The target was a Gamma-butyrobetaine hydroxylase-like N-terminal domain-containing protein from Chloroflexota.

Target sequence: MRPTSITADRTKAILTITWDDGETSELPFKLLSDMCPCATCNEERNNPDPLKIIRPRSYELEAINPVGNYAISIMWRGGCRFGIYSWEYLREMADLLRGNASGDG

Starting binder sequence: MIIEIRGGRVRLRFPWPPEGSGPGPQKIEQVEPMPESEARELRRRIRRAVRKGLSKEELFDEVVRIFDEFLPAFATQMRQNRHQLDMVFLLN

This is the structural model for those sequences.
């Protein structure tokens, strides 16, 4: 599954992806930042320590750049700058958001 | 990089993949609405900068400074892509 177009709308704070299967996904910046796949963000998200410091996350897009032919990097102003979002990861997020997850109610 | 200022919107688009080959999105772009009065002034500033006959680097930096006044987030993205100094303007 590969994107054919990626559009960041800074006013709506939505990343819109059209896919080669004809589907369109709208991913809020909040979701993208909250679910940043980099190791630091993942460790922070999964840290069970009740005393952990919870730093505010940035939802302001600073930059979006290609990474090879398989991903984009997203840098958040004043936040995480190391997230690499593969096409697979982006599609999984989009499917979960839409409720297409195989969790099958 | 393609900078489009028309139709009530400003779009900043980067060619992708850089080689123009292989599987991947044909475009990655950022978009923001802009009122026509503001867009007209932005176009005027860009046209003036282009007419100065600046080097590629000087023009890029001047256009970034102009965008800092109107759309600072786009200026930030442009700085991240300074290695792509070639600009195409779609103005109306």
């Amino acid at each position: 599954m590969r994107p054919t177009s990626i559009t960041a709308d800074r006013t709506k704070a939505i990343l819109t992806i059209t896919w080669d299967d004809g589907e369109t996904s709208e991913l809020p910046f909040k979701l993208l930042s909250d679910m940043c796949p980099c190791a630091t963000c993942n460790e922070e998200r999964n840290n069970p320590d009740p005393l952990k410091i919870i730093r505010p996350r940035s939802y302001e897009l600073e930059a979006i750049n290609p990474v090879g032919n398989y991903a984009i990097s997203i840098m958040w102003r004043g936040g995480c700058r190391f997230g690499i979002y593969s096409w697979e990861y982006l599609r999984e997020m989009a499917d979960l958001l839409r409720g297409n997850a195989s969790g099958d109610g | 990089m393609i900078i489009e200022i028309r139709g009530g919107r400003v779009r900043l688009r980067f060619p992708w993949p850089p080689e123009g080959s292989g599987p991947g999105p044909q475009k990655i772009e950022q978009v923001e609405p802009m009122p026509e009065s503001e867009a007209r002034e932005l176009r005027r500033r860009i046209r003036r900068a282009v007419r100065k006959g600046l080097s590629k680097e000087e023009l890029f930096d001047e256009v970034v400074r102009i965008f800092d006044e109107f759309l600072p987030a786009f200026a930030t993205q442009m700085r991240q892509n300074r290695h792509q100094l070639d600009m195409v303007f779609l103005l109306n």

All structures and effects on binding were computed, and none has been tested experimentally.

## Step 1: Q26N

Q26N shortened a binder loop residue whose backbone hydrogen-bonded to that of target T4. For this variant, predicted affinity stayed level with the starting design, which remained the baseline. N26 kept the bond, which did not involve the side chain.

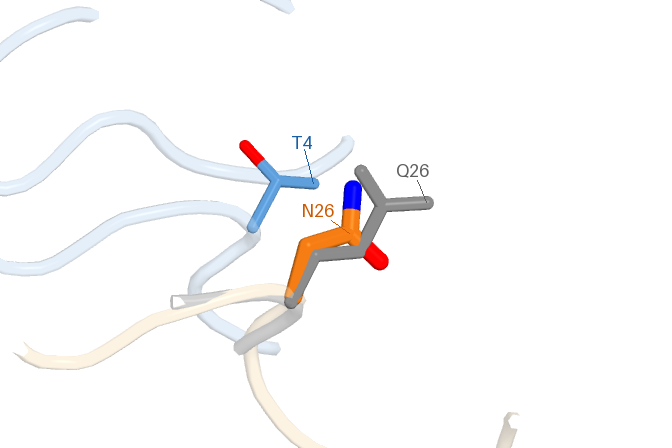
Q26N beside target T4, with the old side chain gray, the new one orange and target residues blue. In every panel, a dashed line is a polar contact in that particular model; some don't hold up in repeat predictions, and the text doesn't count them.

## Step 2: E29D and E32D

Both mutations shortened acidic residues on binder strand 3. E29 paired with the backbone of target I6 and A8 and both hydrogen-bonded to and packed against T7, while E32 only grazed target R10 and T11. The variant was predicted to bind about as well as the baseline and was not kept. D29 lost the hydrogen bond to T7 and D32 gained a salt bridge with R10, changes that may have offset each other.

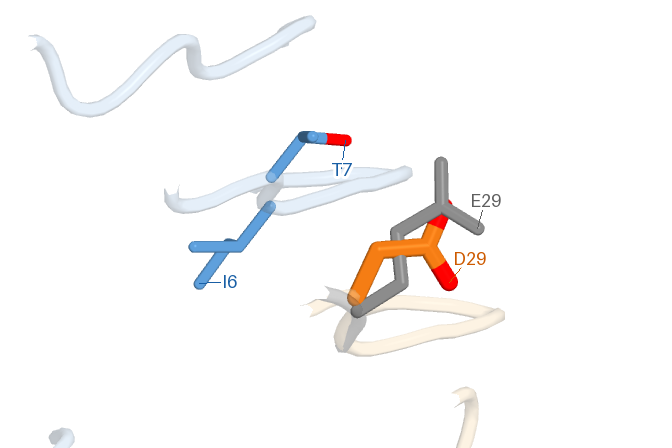
E29D with target I6 and T7.

## Step 3: Q26N and K27Y

Q26N, at the backbone link to target T4, was combined with K27Y on strand 3, where the lysine lay against target S5 and bonded to the I6 backbone. When the pair was introduced, predicted binding improved, and this became the baseline. Those contacts persisted, and binder P25 now touched S5 too. Since Q26N alone had been neutral, the tyrosine probably drove the gain, perhaps by covering the target strand with its ring.

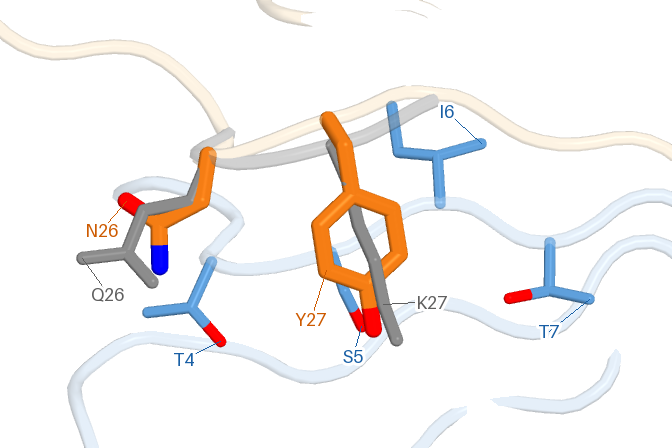
K27Y and Q26N along target T4 to T7.

## Step 4: N26R and Y27V

N26R and Y27V replaced the binder residues that bonded to the backbone of target T4 and I6, with Y27 also covering S5. For this variant, predicted affinity fell below the baseline, and it was dropped. The model could not place the binder reliably, so contacts offered no explanation, and neither mutation could be singled out.

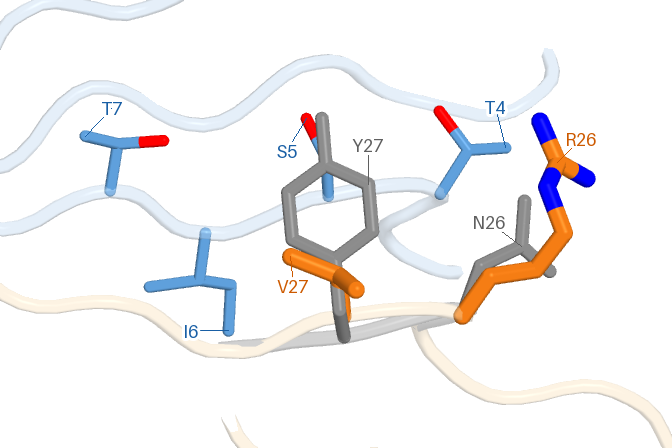
Y27V and N26R along target T4 to T7.

## Step 5: P25V and F74R

P25V changed a loop proline nestled against target P3, T4, S5, I6 and W87, and F74R changed a helix 3 residue resting on target R10. The variant was expected to bind less avidly than the baseline and was set aside. V25 no longer reached T4 or S5. R74 hydrogen-bonded to the target E62 backbone but brought positive charge close to R10, and binder Q30, T76 and Q77 lost contacts. Looser packing, charge repulsion or both could have been responsible.

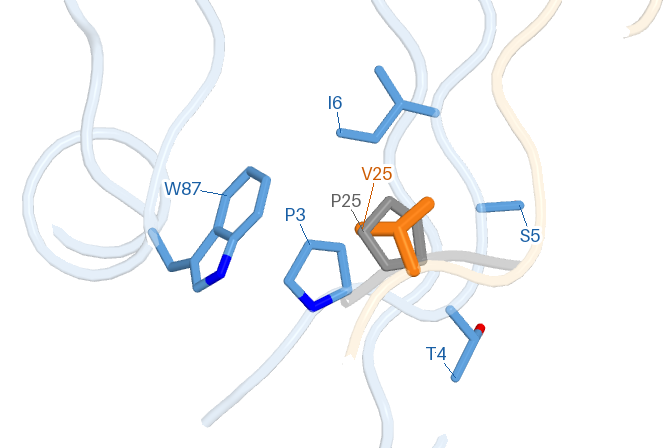
P25V among target P3, T4, S5, I6 and W87.

## Step 6: E29F

E29F put an aromatic ring on strand 3, where the glutamate hydrogen-bonded to target T7 and paired with the I6 and A8 backbone. With this mutation, predicted binding declined sharply, and the baseline stood. No dependable pose emerged. A bulky ring may have fitted poorly beside the small, polar T7.

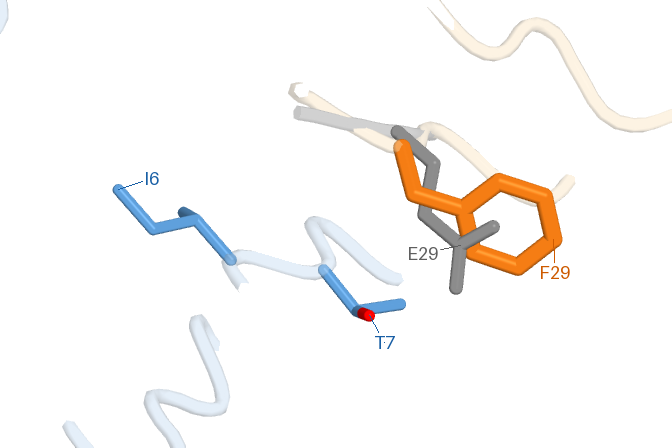
E29F next to target I6 and T7.

## Step 7: W16F and Y27I

W16F shrank a loop residue touching target P66, I72 and W87, while Y27I replaced the ring lying on target S5. For this variant, computed affinity fell relative to the baseline, and it was discarded. F16 lost I72, I27 lost S5 but kept its backbone bond, and binder I28 came away from target I6. Poorer packing along the strand was a plausible cause, though the mutations were not separated.

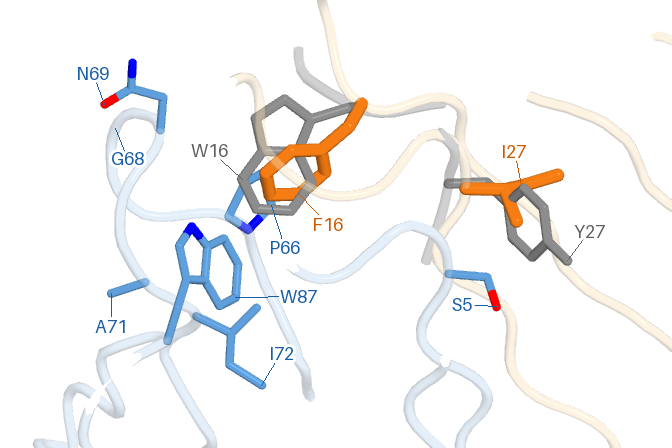
W16F and Y27I with target residues including S5, P66, I72 and W87.

## Step 8: S21N and Q77R

S21N altered a loop residue with no consistent target contact. Q77R replaced a helix 3 glutamine that packed against target A63 and hydrogen-bonded to N65 and the I64 backbone. The variant was predicted to bind less avidly than the baseline and was not retained. N21 merely brushed target N69, R77 found no stable partner, and binder Q30 and F74 lost contact with target R10. Losing the glutamine's hydrogen bonds seemed the likelier cause.

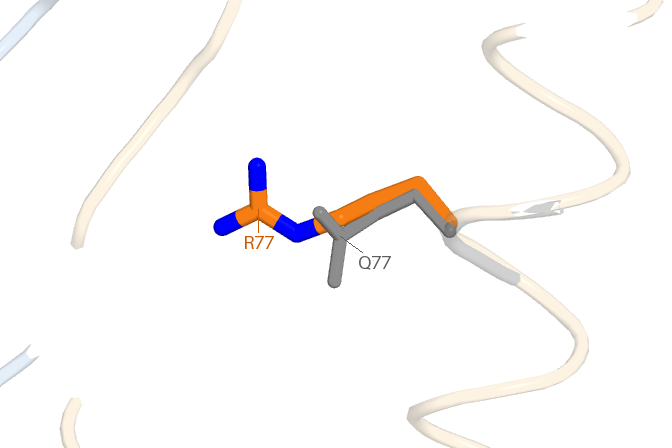
Q77R, with the old binder overlaid on the new pose and no target residue near enough to draw.

## Step 9: E32P

E32P changed a strand 3 glutamate that, in this baseline, packed against target R10 and formed a salt bridge with it. When proline was introduced, predicted binding declined steeply, so the mutation was dropped. The binder's placement became uncertain. Proline lacks a backbone NH and restricts the chain, so it may have distorted the strand beside binder V31, which paired with the target.

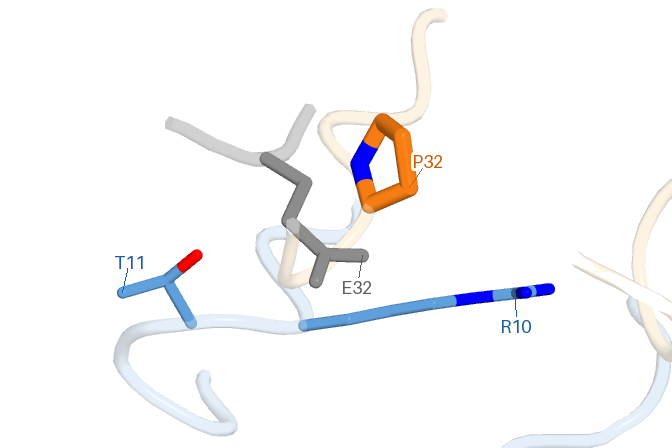
E32P near target R10 and T11.

## Step 10: Q77R

Q77R was made alone, again replacing the glutamine that engaged target A63, I64 and N65. For this variant, predicted affinity fell far below the baseline, which was retained. The model found no reliable binding mode. The arginine was thus enough to cause a loss, probably because this long, charged side chain could not reproduce the amide's hydrogen bonds.

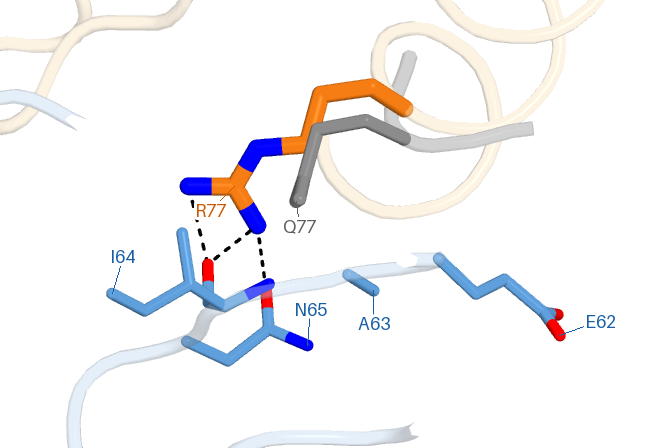
Q77R with target E62, A63, I64 and N65.

## Step 11: E29Y

E29Y replaced the glutamate that bonded to target T7 and the I6 and A8 backbone. The variant was expected to bind far less avidly than the baseline and was discarded. As with phenylalanine, no trustworthy pose was found. The hydroxyl offered no rescue, suggesting that ring bulk or the missing carboxylate was the problem.

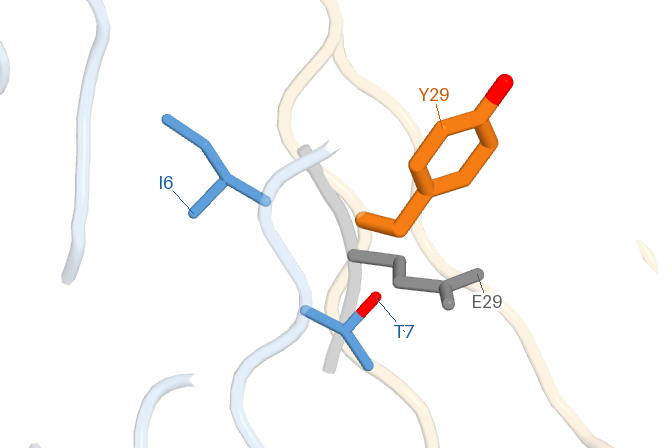
E29Y beside target I6 and T7.

## Step 12: W16M

W16M put a flexible side chain in place of the loop tryptophan touching target P66, I72 and W87. With this mutation, predicted binding improved, making it the baseline. M16 kept only P66, but binder I28 now reached P66 as well. The slimmer methionine may have let the neighboring strand settle more closely.

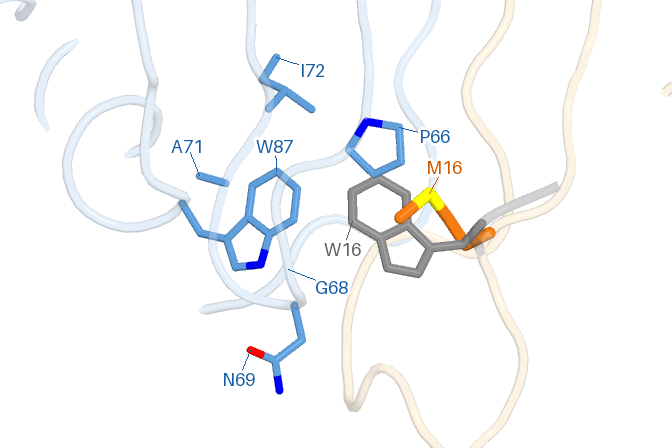
W16M with target residues including P66, I72 and W87.

## Step 13: E32Q

E32Q removed the charge from a strand 3 residue that, in the current model, simply packed against target R10. For this variant, predicted affinity rose above the baseline, and the mutation was carried forward. Q32 made only glancing contact with target R10 and T11, so the contacts did not explain the gain. A negative charge here was evidently dispensable.

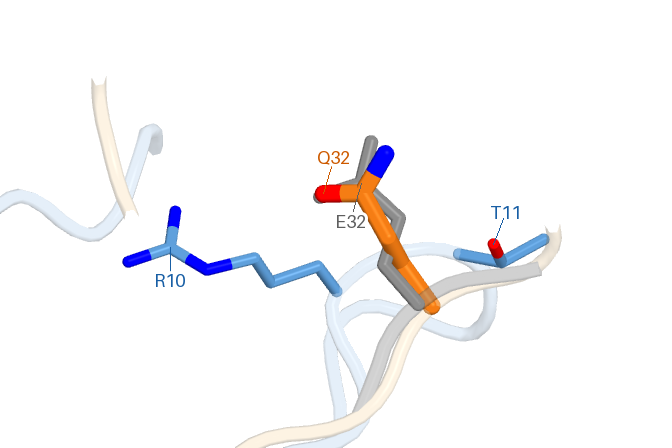
E32Q near target R10 and T11.

## Step 14: P33E and Q77N

P33E replaced a strand 3 proline resting on target T11, and Q77N shortened the amide that engaged target A63, I64 and N65. The variant was predicted to bind more avidly than the baseline and replaced it. E33 added a hydrogen bond from its backbone to T11, and N77 preserved the glutamine's contacts. Binder P23 lost target N69, and P25 and N26 lost T4. Removing proline may have freed the backbone to bond, but neither mutation was tested alone.

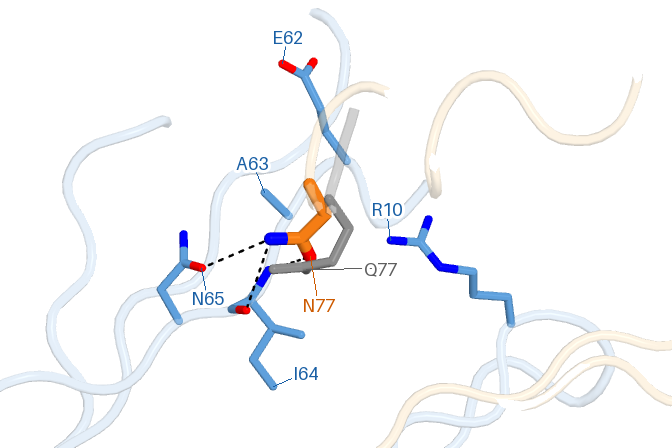
Q77N with target R10 and E62 to N65.

## Step 15: I28A

I28A trimmed a strand 3 side chain that packed against target I64, P66 and I72. When alanine was introduced, predicted binding declined greatly, and the baseline was kept. A28 made no lasting contact, and the binder adopted a different pose. The isoleucine had probably anchored the strand on this hydrophobic patch.

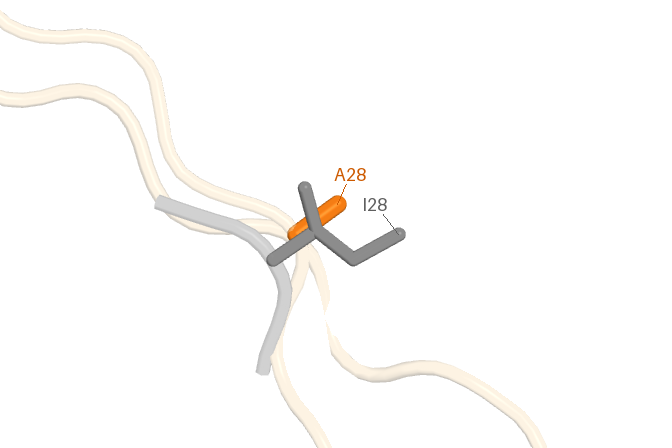
I28A, with the old binder superimposed on the new pose and no target residue close enough to show.

## Step 16: Q30L

Q30L replaced a strand 3 glutamine that hydrogen-bonded to target R10 and touched I64. For this variant, predicted affinity rose over the baseline, and the mutation was kept. L30 packed against R10, while binder F74 lost that contact. Binder P25 and N26 regained target T4, and Y27 regained S5. Leucine may have suited the aliphatic part of the arginine and helped seat the whole strand.

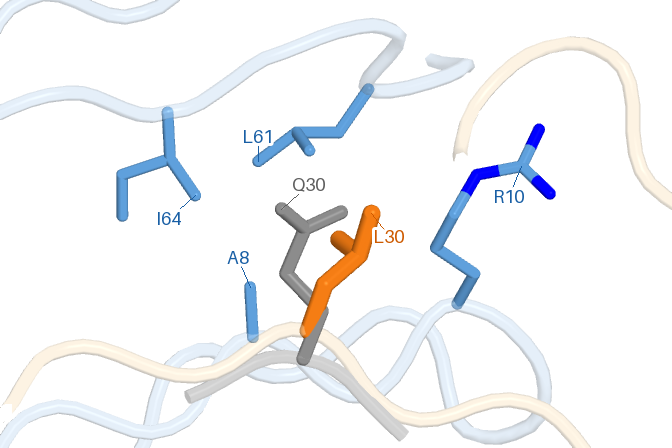
Q30L among target A8, R10, L61 and I64.

## What the target wants

The best design carried W16M, Q26N, K27Y, Q30L, E32Q, P33E and Q77N. It had a confidently modeled interface and was predicted to bind far better than the start.

Final binder sequence: MIIEIRGGRVRLRFPMPPEGSGPGPNYIELVQEMPESEARELRRRIRRAVRKGLSKEELFDEVVRIFDEFLPAFATNMRQNRHQLDMVFLLN

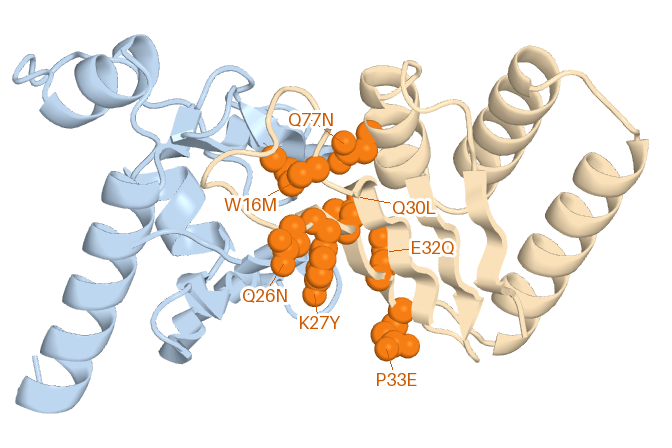
The final complex, with the target pale blue, the binder pale orange and side chains differing from the start as orange spheres.

The predictions favored a binder that paired with the target from T4 to T11 through the backbones of residues 26, 27, 29, 31 and 33. Along this stretch they favored tyrosine at 27 over target S5, a substantial hydrophobic side chain at 28 against I6, I64 and P66, and glutamate at 29 beside T7. Near target R10, leucine at 30 and neutral glutamine at 32 were preferred. On the flanks, the favored binder residues were P25 against target W87, a flexible methionine at 16 against P66, and an amide at 77 bonding to N65 and the I64 backbone.

The predictions argued most clearly against alanine at 28, aromatic rings at 29, proline at 32 and arginine at 77. Valine or isoleucine at 27, valine at 25, phenylalanine at 16 and arginine at 26 or 74 were disfavored only in pairs of mutations, so their individual effects remained uncertain.